Student: How does an antibody grip a largely helical site where arginines crowd against acidic side chains, with only modest nonpolar patches between them? The target is 3-deoxy-D-manno-octulosonic acid transferase from Streptomyces, possibly just one domain, and the binder is an Fv.

Target sequence: MTDVVDSDELLRRMHRARACAVEQERAWRSRREELRPTDPEGSREAAVRTIAYEAVLRVLDEVLTPGRNAP

Starting design: VH: QVQLVQSGAEVKKPGASVKVSCKAFGYTFTAYEIHWVRQAPGQGLEWVGWILAEDAYTRYAQKFQGRVTMTRDTSISTAYMELSRLRSDDTAVYYCARDIEPGDVQGLAYWGQGTMVTVSS VL: DIQMTQSPSSVSASVGDRVTIACQASQSISSSLNWYQQRPGKAPQLLIYKGSSLQSGVPSRFSGSGSGTDFTLTINSLQPEDFATYYCQQSKSSRLTFGGGTKLEIK

Predicted complex (target, then binder):
Amino acid sequence: MTDVVDSDELLRRMHRARACAVEQERAWRSRREELRPTDPEGSREAAVRTIAYEAVLRVLDEVLTPGRNAP
Amino acid sequence: QVQLVQSGAEVKKPGASVKVSCKAFGYTFTAYEIHWVRQAPGQGLEWVGWILAEDAYTRYAQKFQGRVTMTRDTSISTAYMELSRLRSDDTAVYYCARDIEPGDVQGLAYWGQGTMVTVSS
Amino acid sequence: DIQMTQSPSSVSASVGDRVTIACQASQSISSSLNWYQQRPGKAPQLLIYKGSSLQSGVPSRFSGSGSGTDFTLTINSLQPEDFATYYCQQSKSSRLTFGGGTKLEIK
Repeated sequence: MTDVVDSDELLRRMHRARACAVEQERAWRSRREELRPTDPEGSREAAVRTIAYEAVLRVLDEVLTPGRNAP
Repeated sequence: QVQLVQSGAEVKKPGASVKVSCKAFGYTFTAYEIHWVRQAPGQGLEWVGWILAEDAYTRYAQKFQGRVTMTRDTSISTAYMELSRLRSDDTAVYYCARDIEPGDVQGLAYWGQGTMVTVSS
Repeated sequence: DIQMTQSPSSVSASVGDRVTIACQASQSISSSLNWYQQRPGKAPQLLIYKGSSLQSGVPSRFSGSGSGTDFTLTINSLQPEDFATYYCQQSKSSRLTFGGGTKLEIK
């Protein structure tokens, strides 16, 4: 039997997911800059991951605060 | 490693407010919740609420709704709990605690040393 | 809120004994149940999380079992340092709740 997740717990999980994504974006952004002078290929790889987490954050922000990401 | 250091003991009169601080060391403060748990003398543990440090999102025990406010200052990695309209039965040791990790597991693995708040007329 | 009922409220035992402590939730919490030890004058310490997972540094004589609504903490071969109060706590809900505690005393 699948347990029901109430709305308060669902919001908590979304906020925690967003916090995780912020930390990952920050870490990959920092890694990109560390590698730029000595490992350009690794820096590019880190940049791709930074962009991926930026996209995740835009989606989560739209769920949690609709309209923030509008052009 | 991970360490939570709380502010010192407080003595308050009924009707006053108290603000307890919890400074975090040894981890990325914004990635975790800080929980507040209290224990009246000779009594069990009572959960007060939590705050997610990244965005200040909170949840409080229903008993404390309207009297407790949890905040944080990410620039100094410090969480705060403020309890207003104090009464004698708010006398307790107040602990801050951090969860193990985000996601599947929510045990409180790291605890501050506790802050004694005494409310007496 | 999810109510947590712990039993017994106290138990007397001798060094070397095996002790079990029960915890019951008012609704299913799946395996979202944690156990804590609290020695007098100290902050609680996490023993077991997710019903049965042993926290780092906790002796293997501690074990947790159960799921759904009924959970058990077992302490095999009690040591002098195990005389303390034990709490269960659910984390299924965004509002955590503790059991009332079980005081383990030396006989």

Tutor: Charges have to be placed precisely, since a group that attracts one residue may repel its neighbour. Every structure and outcome here comes from computed models of the complex, not from measurement. HC and LC mark the binder's heavy and light chains, each numbered sequentially.

Student: The first step is HC D55L, where the aspartate hydrogen-bonds to target His15. What happens?

Tutor: Predicted affinity is far lower, and the binder cannot be placed reliably. Leucine's side chain cannot form that bond, which probably contributes.

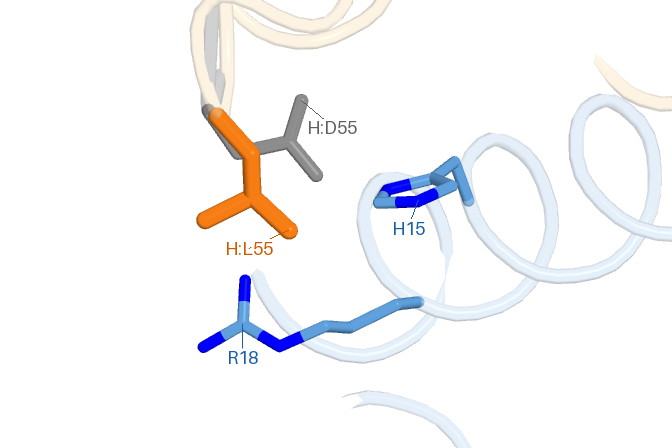
HC D55L is overlaid on the earlier pose near target His15 and Arg18, with the old side chain gray, the new one orange and target residues blue. Here and below, any dashes link polar atoms that lie close in one sampled model; the discussion ignores those that don't recur across predictions.

Student: And HC E54D? The glutamate forms a salt bridge with target Arg18 and rests against Ala19 and Val22.

Tutor: It scores far below the start, with no trustworthy binding arrangement. The charge is unchanged but the side chain is one carbon shorter, so reach seems to matter.

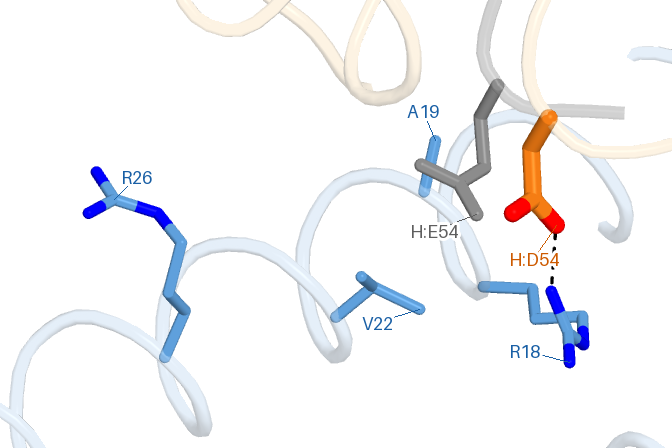
HC E54D is shown with target Arg18, Ala19, Val22 and Arg26.

Student: Next is HC E33R/R59H/E101L/G103R. HC Glu33 pairs with target Arg12 and Arg16, and HC Arg59 with Asp8. Target Arg16 also has a backbone hydrogen bond with HC Glu101 and grazes HC Gly103.

Tutor: That is a large predicted loss, and the geometry is uncertain. Removing acids and adding arginines beside the target's own plausibly causes repulsion, though no single swap can be blamed.

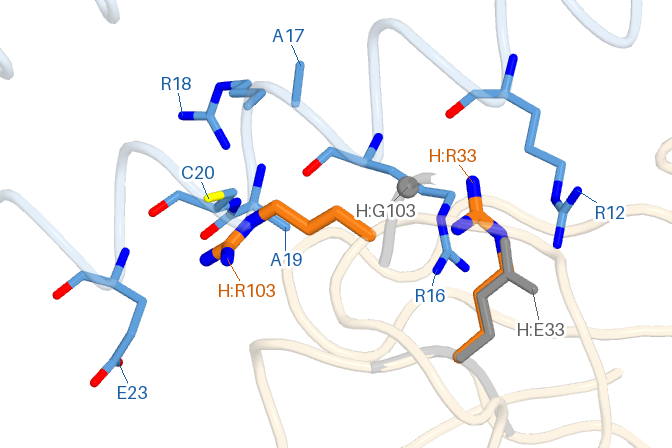
HC E33R/G103R is overlaid on the earlier pose near target Arg12 and Arg16.

Student: What about HC D55T/Y57F/E101D/G103S? Three positions are familiar from target His15 and Arg16, while HC Tyr57 lies against Leu11 and His15.

Tutor: It is predicted to bind worse than the start. The swaps are fairly conservative, but without a dependable structure the cause stays open.

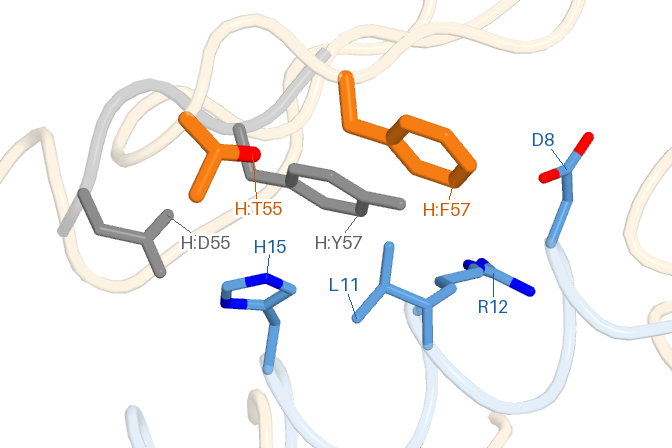
HC D55T/Y57F appears with target Asp8, Leu11, Arg12 and His15.

Student: HC E33Q/L52D/Y57A/P102Q revisits HC Glu33 and Tyr57. It also changes HC Leu52, which covers target His15 and Ala19, and HC Pro102, which brushes Arg16.

Tutor: This is a much poorer predicted binder, with no settled placement. Losing both an acid and nonpolar surface may be responsible.

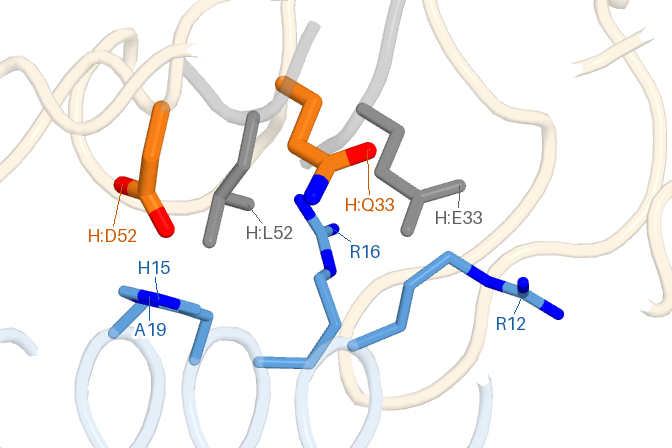
HC E33Q/L52D is shown with target Arg12, His15, Arg16 and Ala19.

Student: How does LC S94K fare? The serine sits against target Asp8 and Arg12, with a backbone hydrogen bond to Glu9.

Tutor: It scores far below the start, and its contacts are uncertain. Despite the nearby acids, lysine may be too long here, or be repelled by target Arg12.

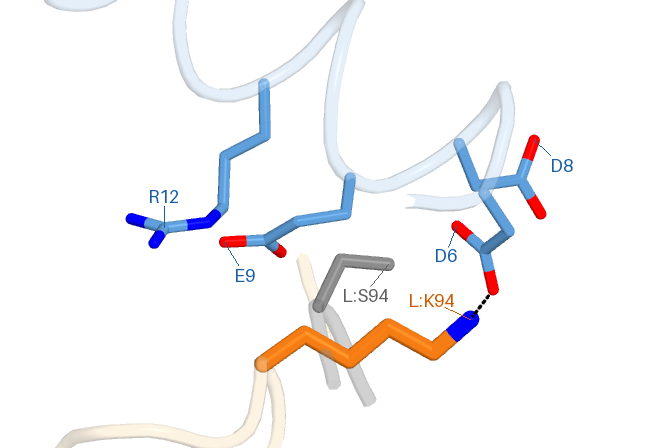
LC S94K appears with target Asp6, Asp8, Glu9 and Arg12.

Student: And HC Q106R, where the glutamine leans on target Arg12?

Tutor: Predicted affinity is higher, making this the best design so far. The arginine still lies against target Arg12 and adds a salt bridge to Glu9, which apparently outweighs having like charges close together. Later steps keep it.

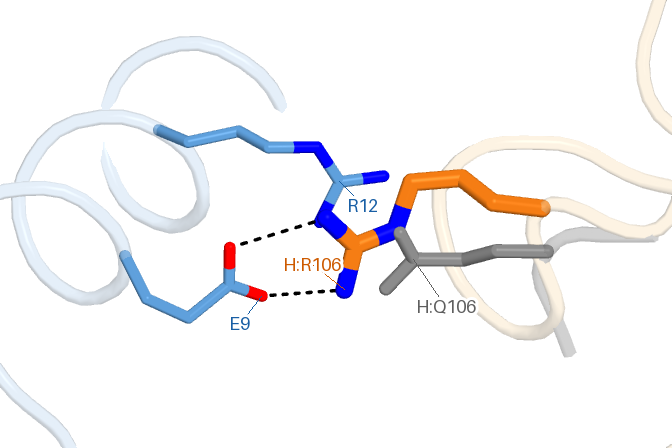
HC Q106R is shown near target Glu9 and Arg12, with the old binder overlaid on the new pose.

Student: Next comes HC T30G/D55W/P102T with LC S94H. In this design HC Thr30 hydrogen-bonds to target Arg26 and HC Asp55 to His15, while HC Pro102 skims Arg16 and LC Ser94 meets Asp8.

Tutor: The predicted loss is large, and no clear complex emerges. Lost hydrogen bonds and added bulk could both contribute.

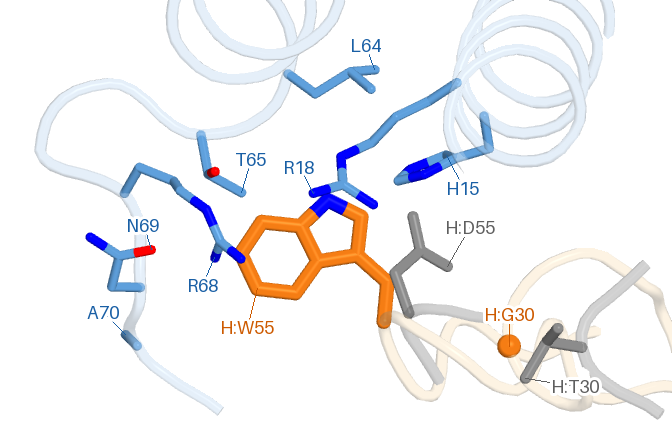
HC T30G/D55W is drawn with target residues including His15 and Arg18.

Student: What does HC D55T do alone, at the contact with target His15?

Tutor: It is predicted to bind far worse, with an uncertain orientation. Threonine can hydrogen-bond, so the position seems to need the carboxylate's charge or shape.

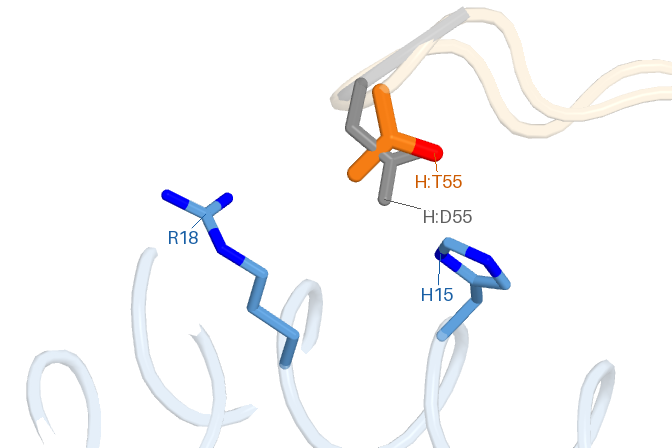
HC D55T appears with target His15 and Arg18.

Student: And HC L52T? The leucine now lies across target His15, Arg16 and Ala19.

Tutor: Predicted affinity is much lower. The new contacts are unresolved, but a smaller, more polar residue probably covers that patch poorly.

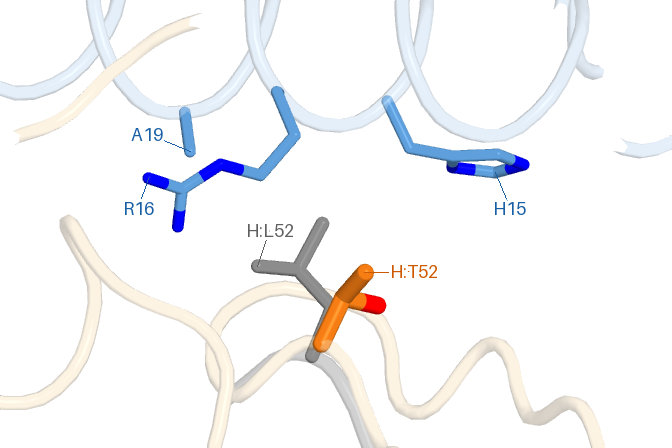
HC L52T is shown with target His15, Arg16 and Ala19.

Student: HC T30I/L52V/R59K/R106V changes the residues meeting target Arg26, the Ala19 patch, Asp8 and Glu9, respectively. How does it compare?

Tutor: It scores far below the best design so far and has no reliable fit. HC Val106 cannot form a salt bridge, but the other swaps may matter as much.

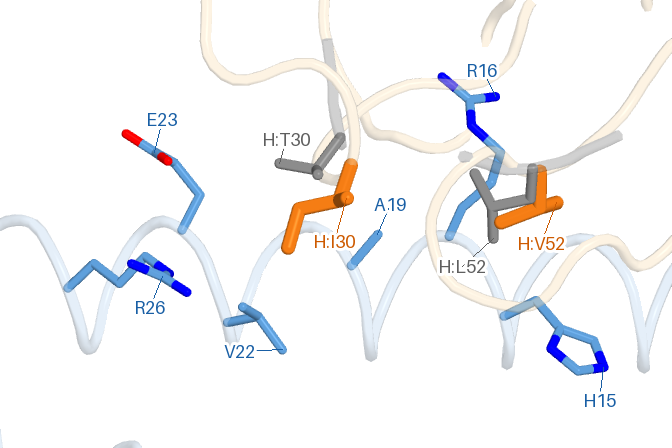
HC T30I/L52V appears with target His15, Arg16, Ala19, Val22, Glu23 and Arg26.

Student: What about HC E54Y? Here the glutamate pairs with target Arg18 and Arg26, besides touching Ala19 and Val22.

Tutor: It is a far poorer predicted binder, of uncertain placement. Together with the aspartate result, this suggests that glutamate's combination of length, flexibility and charge suits the spot.

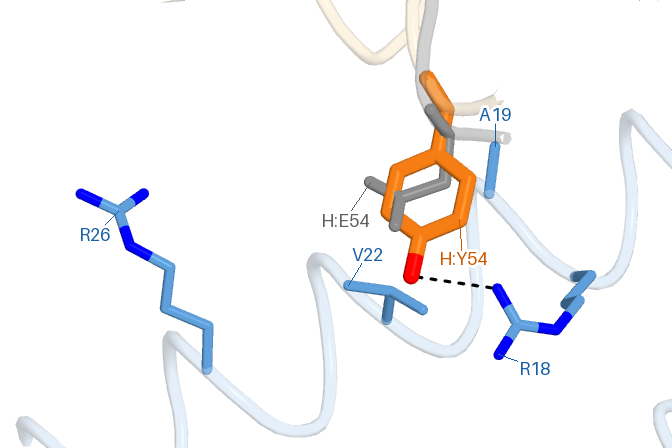
HC E54Y is shown with target Arg18, Ala19, Val22 and Arg26.

Student: Then there is HC Y32D/L52D/D55W with LC K92M. HC Leu52 and Asp55 both meet target His15. HC Tyr32 just reaches Arg16, and LC Lys92 now only grazes Asp3, Val4 and Glu9.

Tutor: That brings a large predicted loss and an ill-defined complex. Disruption around target His15 would fit the earlier single swaps, but is not isolated here.

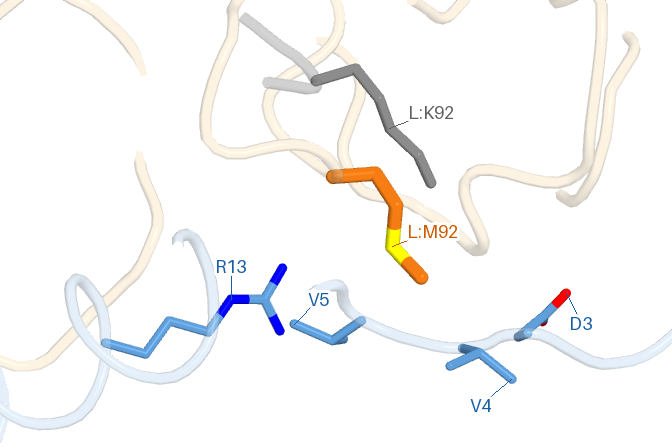
LC K92M appears with target Asp3, Val4, Val5 and Arg13.

Student: And HC R106L, replacing the arginine that pairs with target Glu9 beside Arg12?

Tutor: It is predicted to bind much worse. Leucine makes no lasting contact, and a new backbone hydrogen bond between HC Asp104 and target Arg16 apparently cannot compensate. That supports the value of the salt bridge.

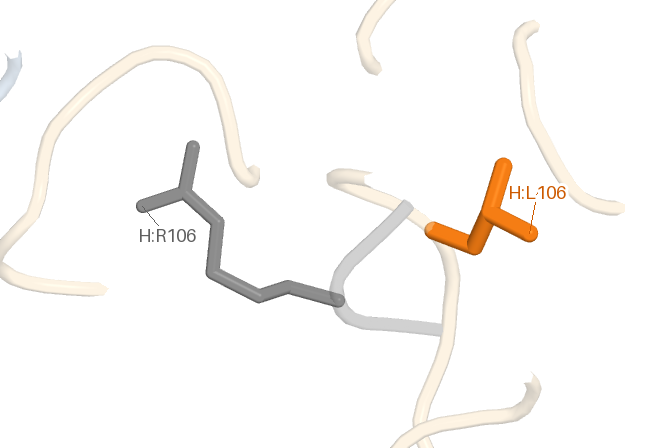
HC R106L is shown with the old binder overlaid on the new pose.

Student: How about HC A31V? The alanine has only a glancing contact with target Arg16.

Tutor: It scores above the best design so far and is carried forward. Valine rests against target Glu23, and that packing seems to outweigh the loss of the salt bridge between HC Glu54 and target Arg26.

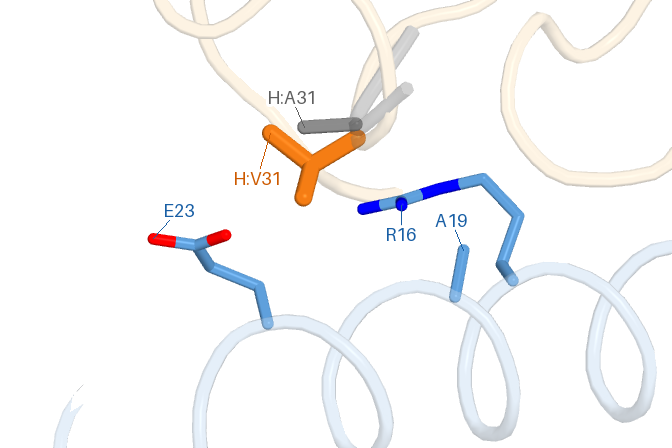
HC A31V appears with target Arg16, Ala19 and Glu23.

Student: On this background, what does HC D55T do, again replacing the hydrogen-bond partner of target His15?

Tutor: Predicted affinity is again far lower, with no convincing arrangement. The apparent preference for aspartate persists.

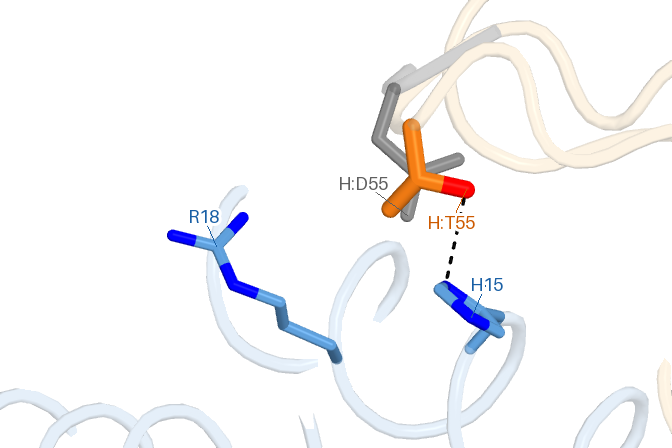
HC D55T is drawn with target His15 and Arg18.

Student: And HC W50D? The tryptophan lies against target Arg12.

Tutor: Predicted binding is about level, so tryptophan stays. Aspartate makes no persistent contact, while LC Lys92 settles against target Asp3. The ring may contribute little, or that new contact may offset its loss.

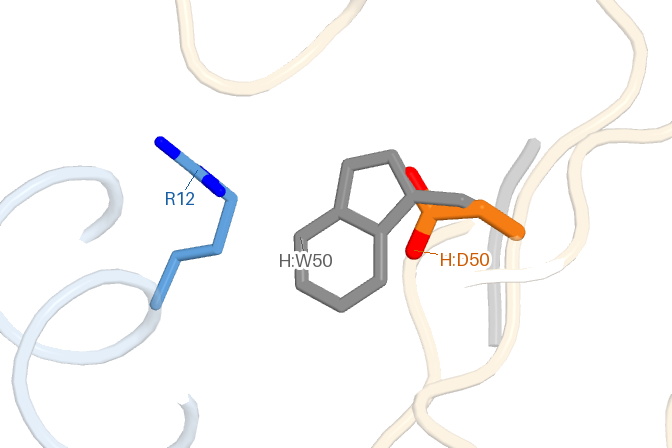
HC W50D is shown with target Arg12.

Student: What of HC I100E/P102F with LC G51A/S93N? HC Ile100 and LC Gly51 have no stable target contact. HC Pro102 brushes target Arg16, and LC Ser93 skims Asp6 and Glu9.

Tutor: This is a predicted gain, and all four swaps are kept. LC Asn93 skims the same residues and the others make no consistent contact, but HC Glu101 gains salt bridges to target Arg12 and Arg16. The swaps may reposition the CDR-H3 loop, though none can be credited alone.

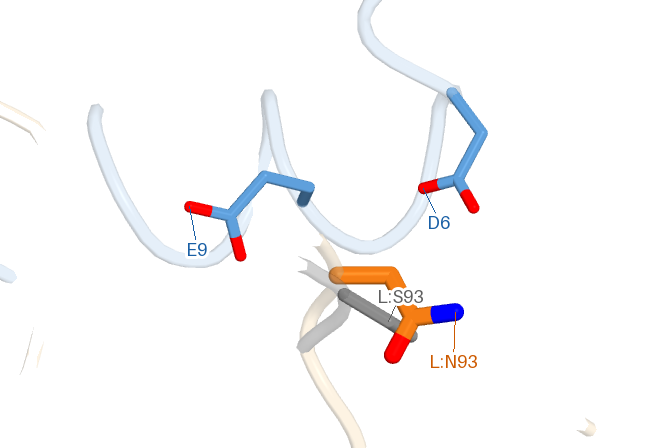
LC S93N appears with target Asp6 and Glu9.

Student: Which design is best overall?

Tutor: That one, carrying HC A31V/I100E/P102F/Q106R and LC G51A/S93N. It is predicted to bind far better than the start, with a confidently modelled interface.

Final design: VH: QVQLVQSGAEVKKPGASVKVSCKAFGYTFTVYEIHWVRQAPGQGLEWVGWILAEDAYTRYAQKFQGRVTMTRDTSISTAYMELSRLRSDDTAVYYCARDEEFGDVRGLAYWGQGTMVTVSS VL: DIQMTQSPSSVSASVGDRVTIACQASQSISSSLNWYQQRPGKAPQLLIYKASSLQSGVPSRFSGSGSGTDFTLTINSLQPEDFATYYCQQSKNSRLTFGGGTKLEIK

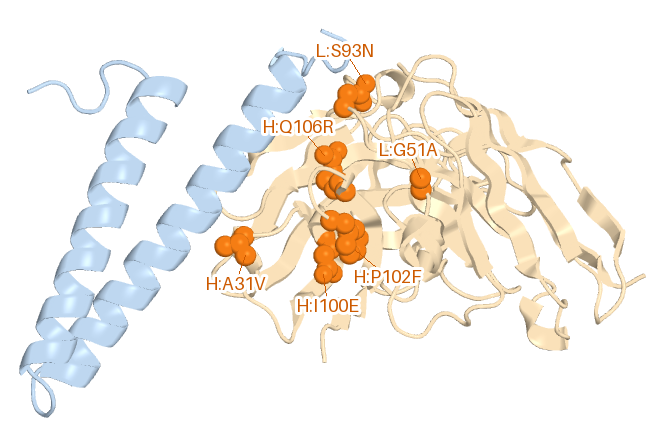
The final complex shows the target in pale blue and the binder in pale orange, with side chains that differ from the start as orange spheres.

Student: So what does this target want from a binder?

Tutor: The predictions favor acids facing target Arg12 and Arg16: HC Glu33 and Glu101 pair with both, and HC Asp99 with Arg16. Bases suit the acidic stretch, where HC Arg59 meets target Asp8, HC Arg106 meets Glu9 and LC Lys92 meets Asp3. Along the helix, they favor HC Asp55 bonding to target His15, nonpolar cover from HC Leu52 and Tyr57, the reach of HC Glu54 over Ala19 and Val22, and HC Val31 against Glu23.

Single swaps best support HC Val31, Leu52, Glu54, Asp55 and Arg106, plus the small LC Ser94, while HC Trp50 looks replaceable. The predictions argue against trading away HC Asp55 or Arg106, making HC Glu54 shorter or aromatic, making HC Leu52 polar, or putting lysine at LC position 94.